Side-chain swaps in a minibinder against 5-formyltetrahydrofolate cyclo-ligase

The target is a bacterial 5-formyltetrahydrofolate cyclo-ligase.

Target sequence: MTRVKYMQHVELMAWRKKLRGELLARRQAVPAERLHAWRIAMDRHLQCGFPGLARGVVAFCWPIRNEYDARHLIHRLRQQGAIAALPVVLAPNTPLIFREWHPRVEMALGKLDIPYPKAGAELVPNTVLLPLNGFDRQGYRLGYGGGFFDRTLESLRDAKPLVIGVGYELGAIPTIHPQPWDRPMDYVVTERGVYRRDDGKLEYLGVPGNAKGSSLSSPVCYADEIAPGYFGEDPQNPRD

Starting binder sequence: VDPEEELSLLLAYSDLRSRGLSAAEAERRVYAKAVPSIRRTFDEVQARARRRGISLQDQLERMLRR

Every structure and binding effect here is computed rather than measured.

Would a variant with the binder swaps L7K and L11F bind more weakly than the starting design, or more strongly? Far more weakly, by prediction. On the binder's first helix, L7 rests against target H72 and H75, and L11 against target R71 and H72. The variant has no reliable binding position. A lysine may be unwelcome so near the target's arginine, but either swap could be responsible. The start remains the incumbent, the best design so far and the basis for the next variant.

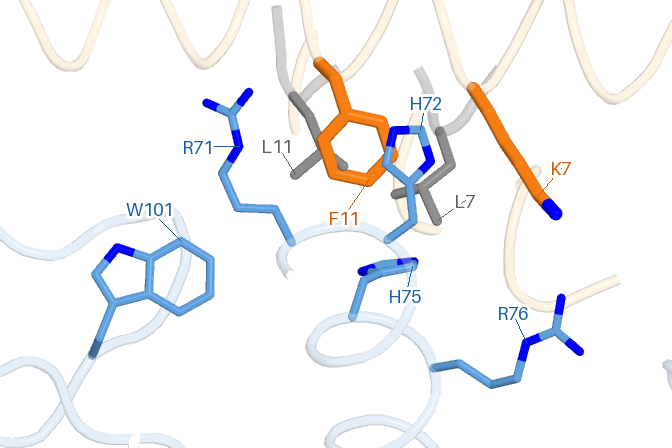
Binder swaps L7K and L11F near target R71, H72 and H75, with old side chains gray, new ones orange and target residues blue. The close-ups each come from a single predicted structure, whose polar contacts are dashed; the text counts only contacts that most of the models share.

Is the S18R variant worth synthesizing for tighter binding? Likely yes, as it is predicted to bind better. Farther along the first helix, S18 touches target M107, whereas the longer arginine lies against target L109 and P115, plausibly covering more nonpolar surface. Elsewhere, binder V35 and L64 gain contacts, while binder R19 loses its hydrogen bond to the backbone of target D113. This variant becomes the incumbent.

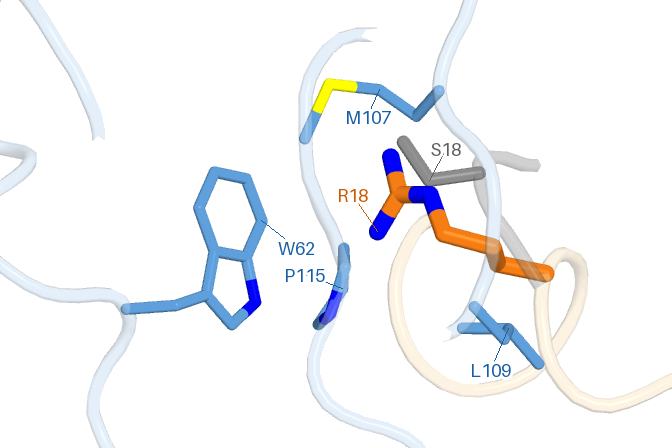
Binder swap S18R beside target M107, L109 and P115.

How would D15S with I38V change the binder's engagement with the target? It is predicted to weaken greatly. Binder D15, on the first helix, forms a salt bridge with target R71, while I38, on the third, only grazes target H36. The variant cannot be placed with confidence. Losing the charge pair is a plausible cause, though neither swap is tested alone.

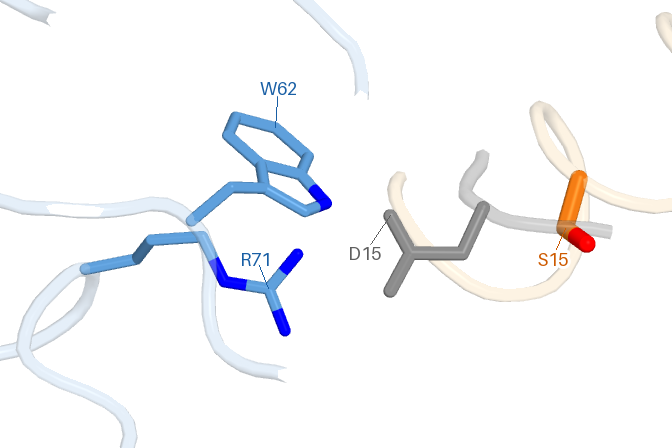
Binder swap D15S beside target W62 and R71.

Would the variant with E4Q and R19N bind more weakly than the incumbent, or more strongly? Much more weakly, the prediction says, and no dependable complex emerges. Early in the first helix, E4 forms salt bridges with target R39 and R76, despite the nearby negative charge of target D43. Binder R19 now has no consistent partner, so suspicion falls on glutamine, which keeps the length of glutamate without its charge.

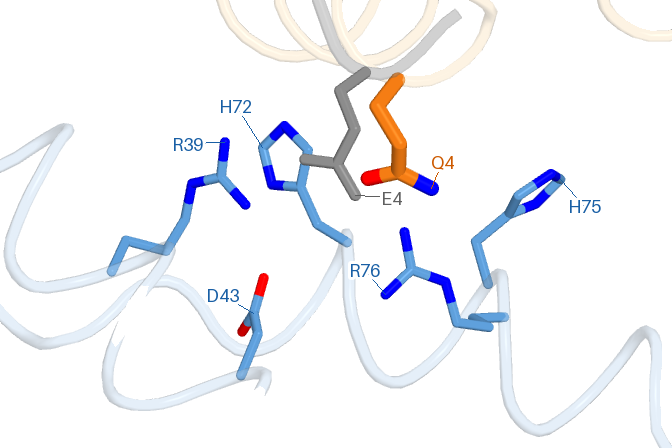
Binder swap E4Q among target R39, D43 and R76.

Is a variant with L7V and R66D worth making for a tighter grip? No, it is expected to bind far worse, and its placement is uncertain. Binder L7 lies against target H72 and H75, while the terminal R66 just brushes target Q79. Valine is shorter and less suited to a helix than leucine, which may matter, although the charge reversal at the tail could contribute.

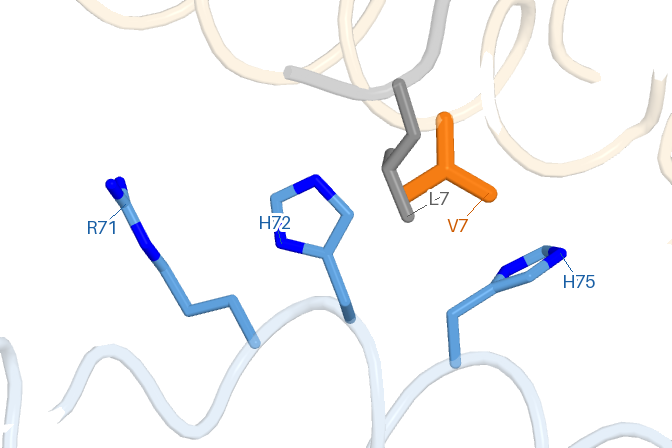
Binder swap L7V near target R71, H72 and H75.

What would E4N with S8N do to engagement? It weakens sharply in the model, leaving no trustworthy arrangement. E4N removes the charge that pairs with target R39 and R76, and S8N replaces a serine, one helical turn along, that hydrogen bonds to target H72. The result fits a need for an acid at binder position 4, without isolating it.

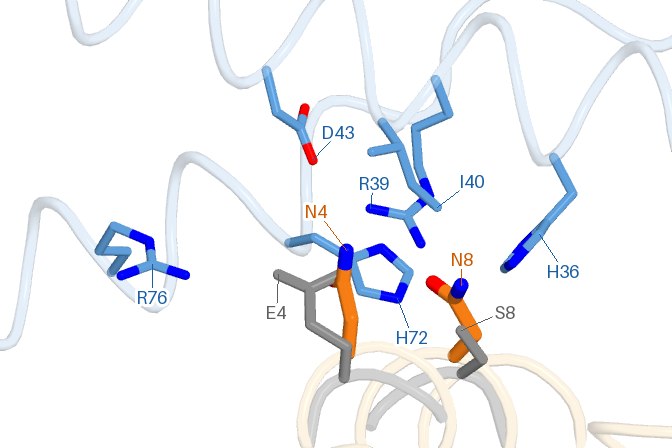
Binder swaps E4N and S8N, laid onto the earlier design's pose, near target R39, H72 and R76.

Would S8N with L11Y make binding weaker or stronger? Weaker, by prediction. Binder N8 still touches target H72 but lacks the hydrogen bond that serine makes. Y11 leans on target R71 as leucine does, and binder R18 now sits near that same positive residue. The lost bond or the added repulsion could explain the decline, and the incumbent stays.

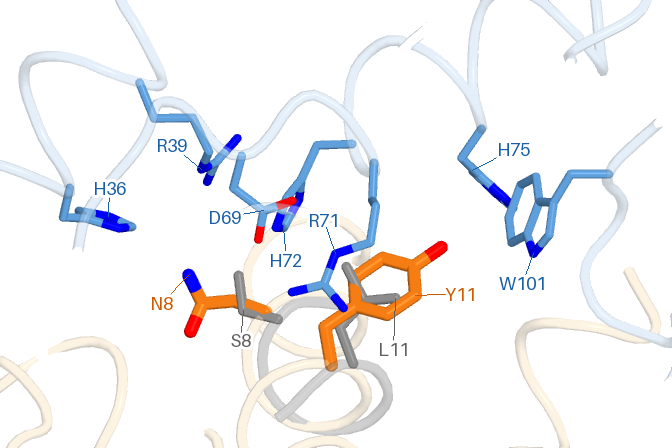
Binder swaps S8N and L11Y beside target R71 and H72.

Does a variant with E4D and L11Y merit synthesis if the goal is tighter binding? Likely yes, as predicted binding is far better. The shorter D4 keeps the salt bridge to target R39, gives up the one to R76, and adds a hydrogen bond from its backbone to target H72, as does binder S8. Y11 lies against target R71 and H72 and hydrogen bonds to the backbone of R71. The first helix seems to sit more snugly, and both swaps pass into the new incumbent.

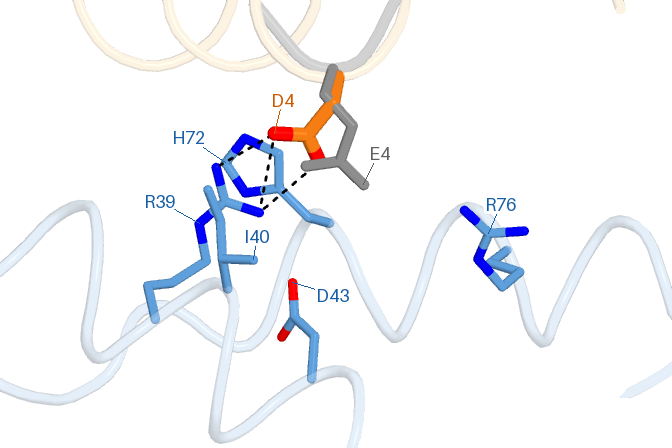
Binder swap E4D among target R39, D43, H72 and R76.

How would D4W alone alter engagement? Modelled engagement weakens greatly, with no convincing placement. Binder D4 pairs with target R39 while its backbone bonds to target H72. Tryptophan cannot supply the salt bridge, and its large ring probably fits poorly in this charged site.

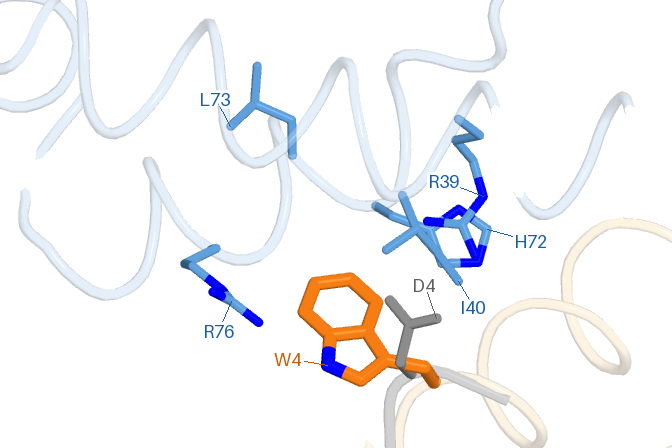
Binder swap D4W near target R39, H72 and R76.

Would Y11L with V35T loosen or tighten the incumbent's hold? The pair is predicted to loosen it a great deal. Leucine keeps touching target R71 but loses the bond to its backbone and the contact with H72. In a binder loop, V35 sits against target A32, E33 and H36, whereas the more polar threonine meets only E33. Either loss could matter.

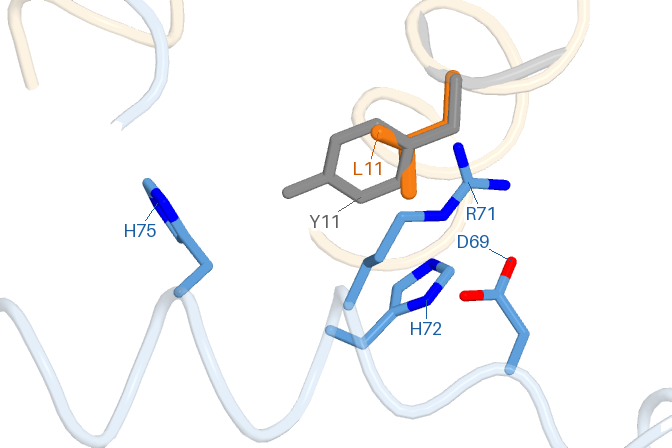
Binder swap Y11L beside target R71 and H72.

Is the variant with D4Q and L64Q worth synthesizing for higher affinity? No, its computed binding is far worse, and it finds no reliable position. D4Q removes the charge facing target R39, while L64Q puts a polar group where the binder's fourth helix rests on target P103. Both look like poor chemical matches, but their effects cannot be separated.

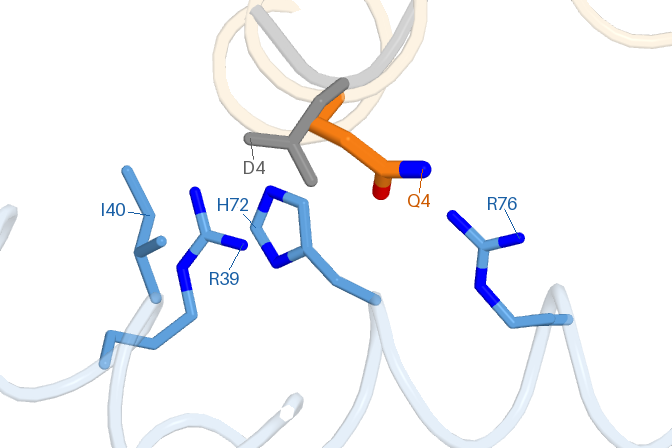
Binder swap D4Q, laid onto the earlier design's pose, near target R39, H72 and R76.

How would Y11L with R18H affect engagement? It is predicted to weaken severely. Leucine again gives up the target's H72 contact and R71 backbone bond, and histidine touches target M107 instead of L109 and P115. The binder shifts, its D4 regaining target R76 while its L64 leaves target P103. Histidine may be too short to stand in for arginine.

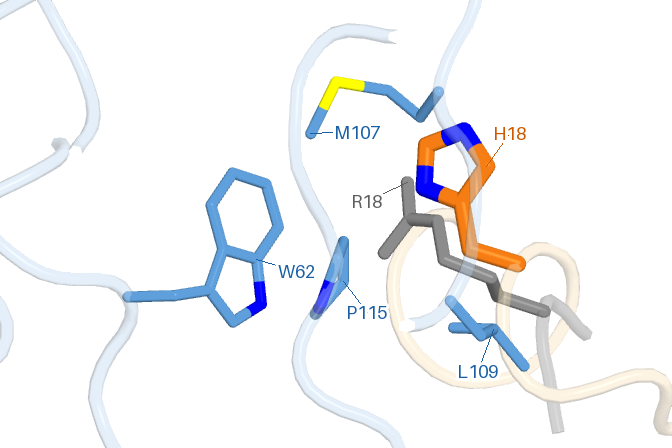
Binder swap R18H beside target M107, L109 and P115.

Would the variant with M63V and R65D bind more weakly or more strongly? More strongly, by prediction. Both swaps lie on the fourth helix, where position 63 only skims target H75 either way. Binder R65 sits near the equally positive target R104, and aspartate turns that repulsion into a salt bridge, the likelier source of the gain. Binder L64 also gains contact with R104, and the backbone of binder R66 bonds to target Q79. This is the new incumbent.

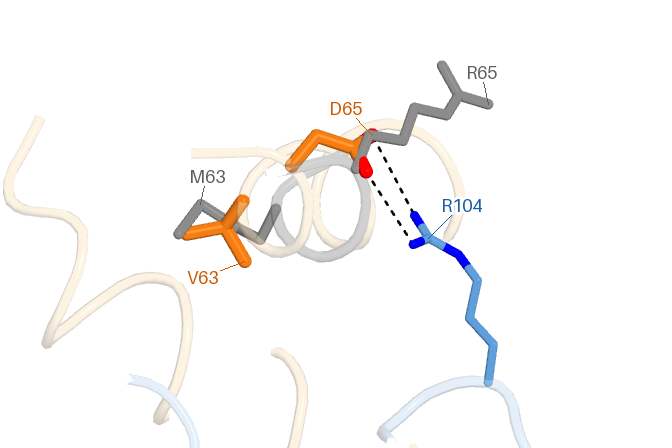
Binder swaps M63V and R65D, shown with target R104.

Is Y11L by itself worth making for tighter binding? Probably not, since predicted binding is about the same, and tyrosine stays. Leucine loses the target's H72 contact and R71 backbone bond, so the contacts do not explain the tie. It hints that V35T and R18H drive the earlier losses and E4D the earlier gain, although the incumbent has changed since then.

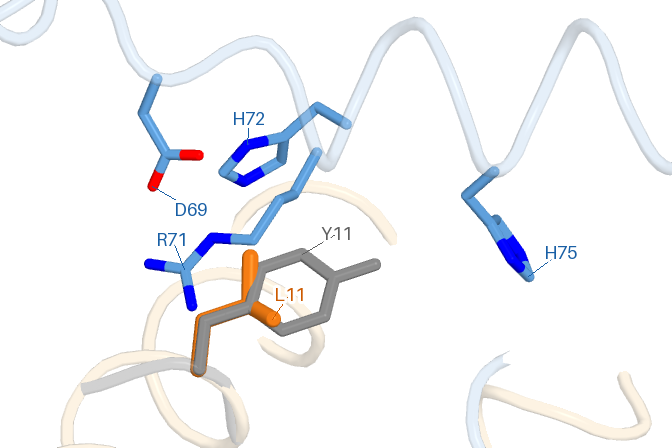
Binder swap Y11L near target D69, R71, H72 and H75.

What would D4W with I38Q do to engagement? Computed engagement falls steeply, and no credible complex forms. In this incumbent D4 bridges to both target R39 and R76, while binder I38 hardly meets target H36. D4W alone does similar damage earlier, so it is probably enough to explain this result.

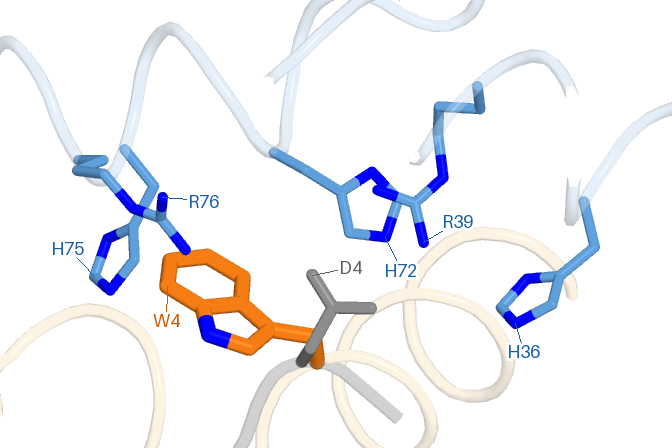
Binder swap D4W among target H36, R39, H72 and R76.

Would the Y11F variant bind more weakly than the incumbent, or more strongly? Probably neither, as the predictions are roughly equal. Phenylalanine keeps the ring against target R71 and H72 but has no hydroxyl to bond with the R71 backbone. That bond appears dispensable here, though the incumbent keeps its tyrosine.

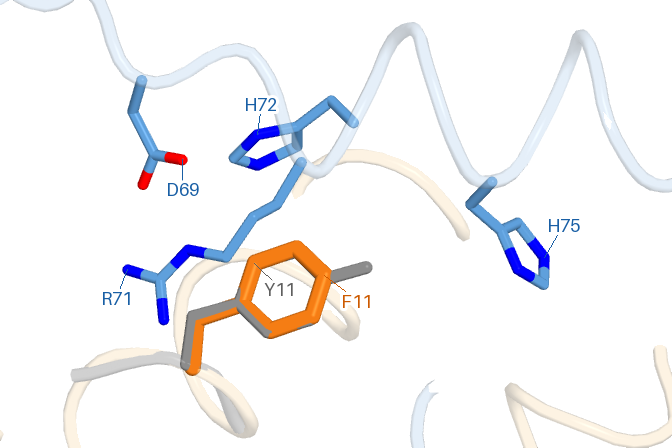
Binder swap Y11F beside target R71 and H72.

Is a variant with K33R and R66S worth synthesizing for a firmer hold? Probably not, because modelled binding looks unchanged. On the binder's second helix, either side chain at position 33 scarcely reaches target A32. Binder position 66 bonds to target Q79 through its backbone, which serine also provides. Neither swap is kept.

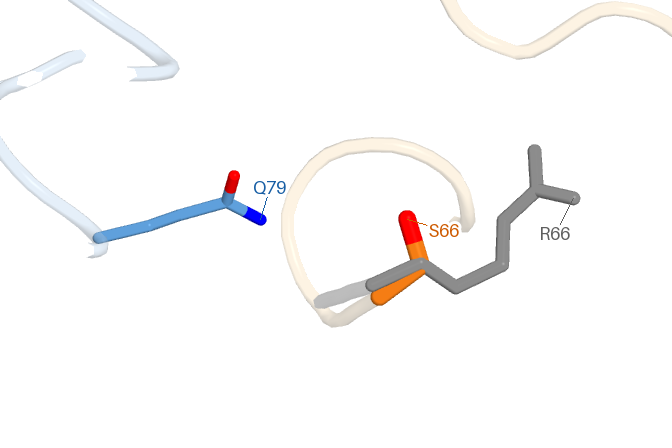
Binder swap R66S beside target Q79.

How would L7S change engagement? It is predicted to weaken greatly. Leucine covers target H72 and H75, whereas the small, polar serine only brushes H72. The backbones of binder D4 and S8 lose their bonds to H72, though the D4 side chain gains one, and binder Y11 loses its bond to target R71. Leucine's nonpolar bulk seems to help seat this whole stretch of helix.

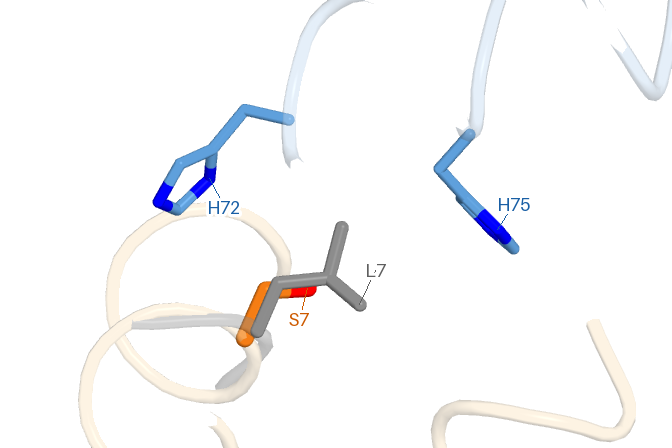
Binder swap L7S beside target H72 and H75.

The best design overall carries E4D, L11Y, S18R, M63V and R65D. It is predicted to bind far better than the start, with a confidently modelled interface.

Final binder sequence: VDPDEELSLLYAYSDLRRRGLSAAEAERRVYAKAVPSIRRTFDEVQARARRRGISLQDQLERVLDR

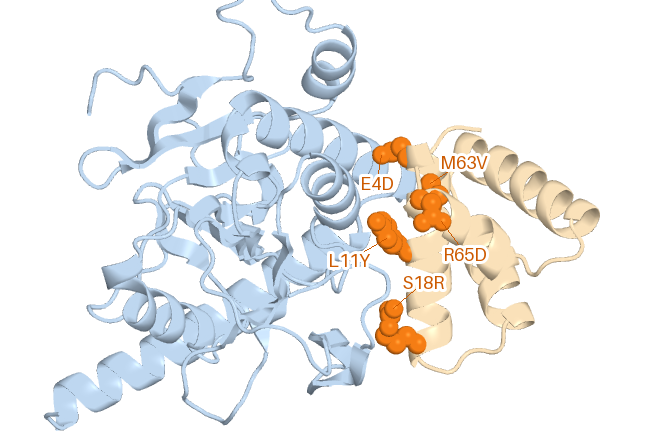
The whole final complex, with the target pale blue, the binder pale orange and the side chains that differ from the start as orange spheres.

The predictions favor a first helix seated against target H72 and the arginines around it. On the binder, that means an acid at position 4, probably best aspartate, facing target R39 and R76, and leucine at 7 against target H72 and H75. Arginine at 18 suits target L109 and P115. Position 11 accepts tyrosine, phenylalanine or leucine against target R71 in the best design.

Paired swaps give more tentative support to binder serine at 8 for target H72, aspartate at 15 for R71, valine at 35 for A32 and E33, leucine at 64 for P103, and aspartate at 65 for R104. Binder positions 33 and 66 show some tolerance. The predictions argue against neutral or bulky residues at 4 and small or polar ones at 7, and probably against shorter side chains at 18 or a positive charge at 65.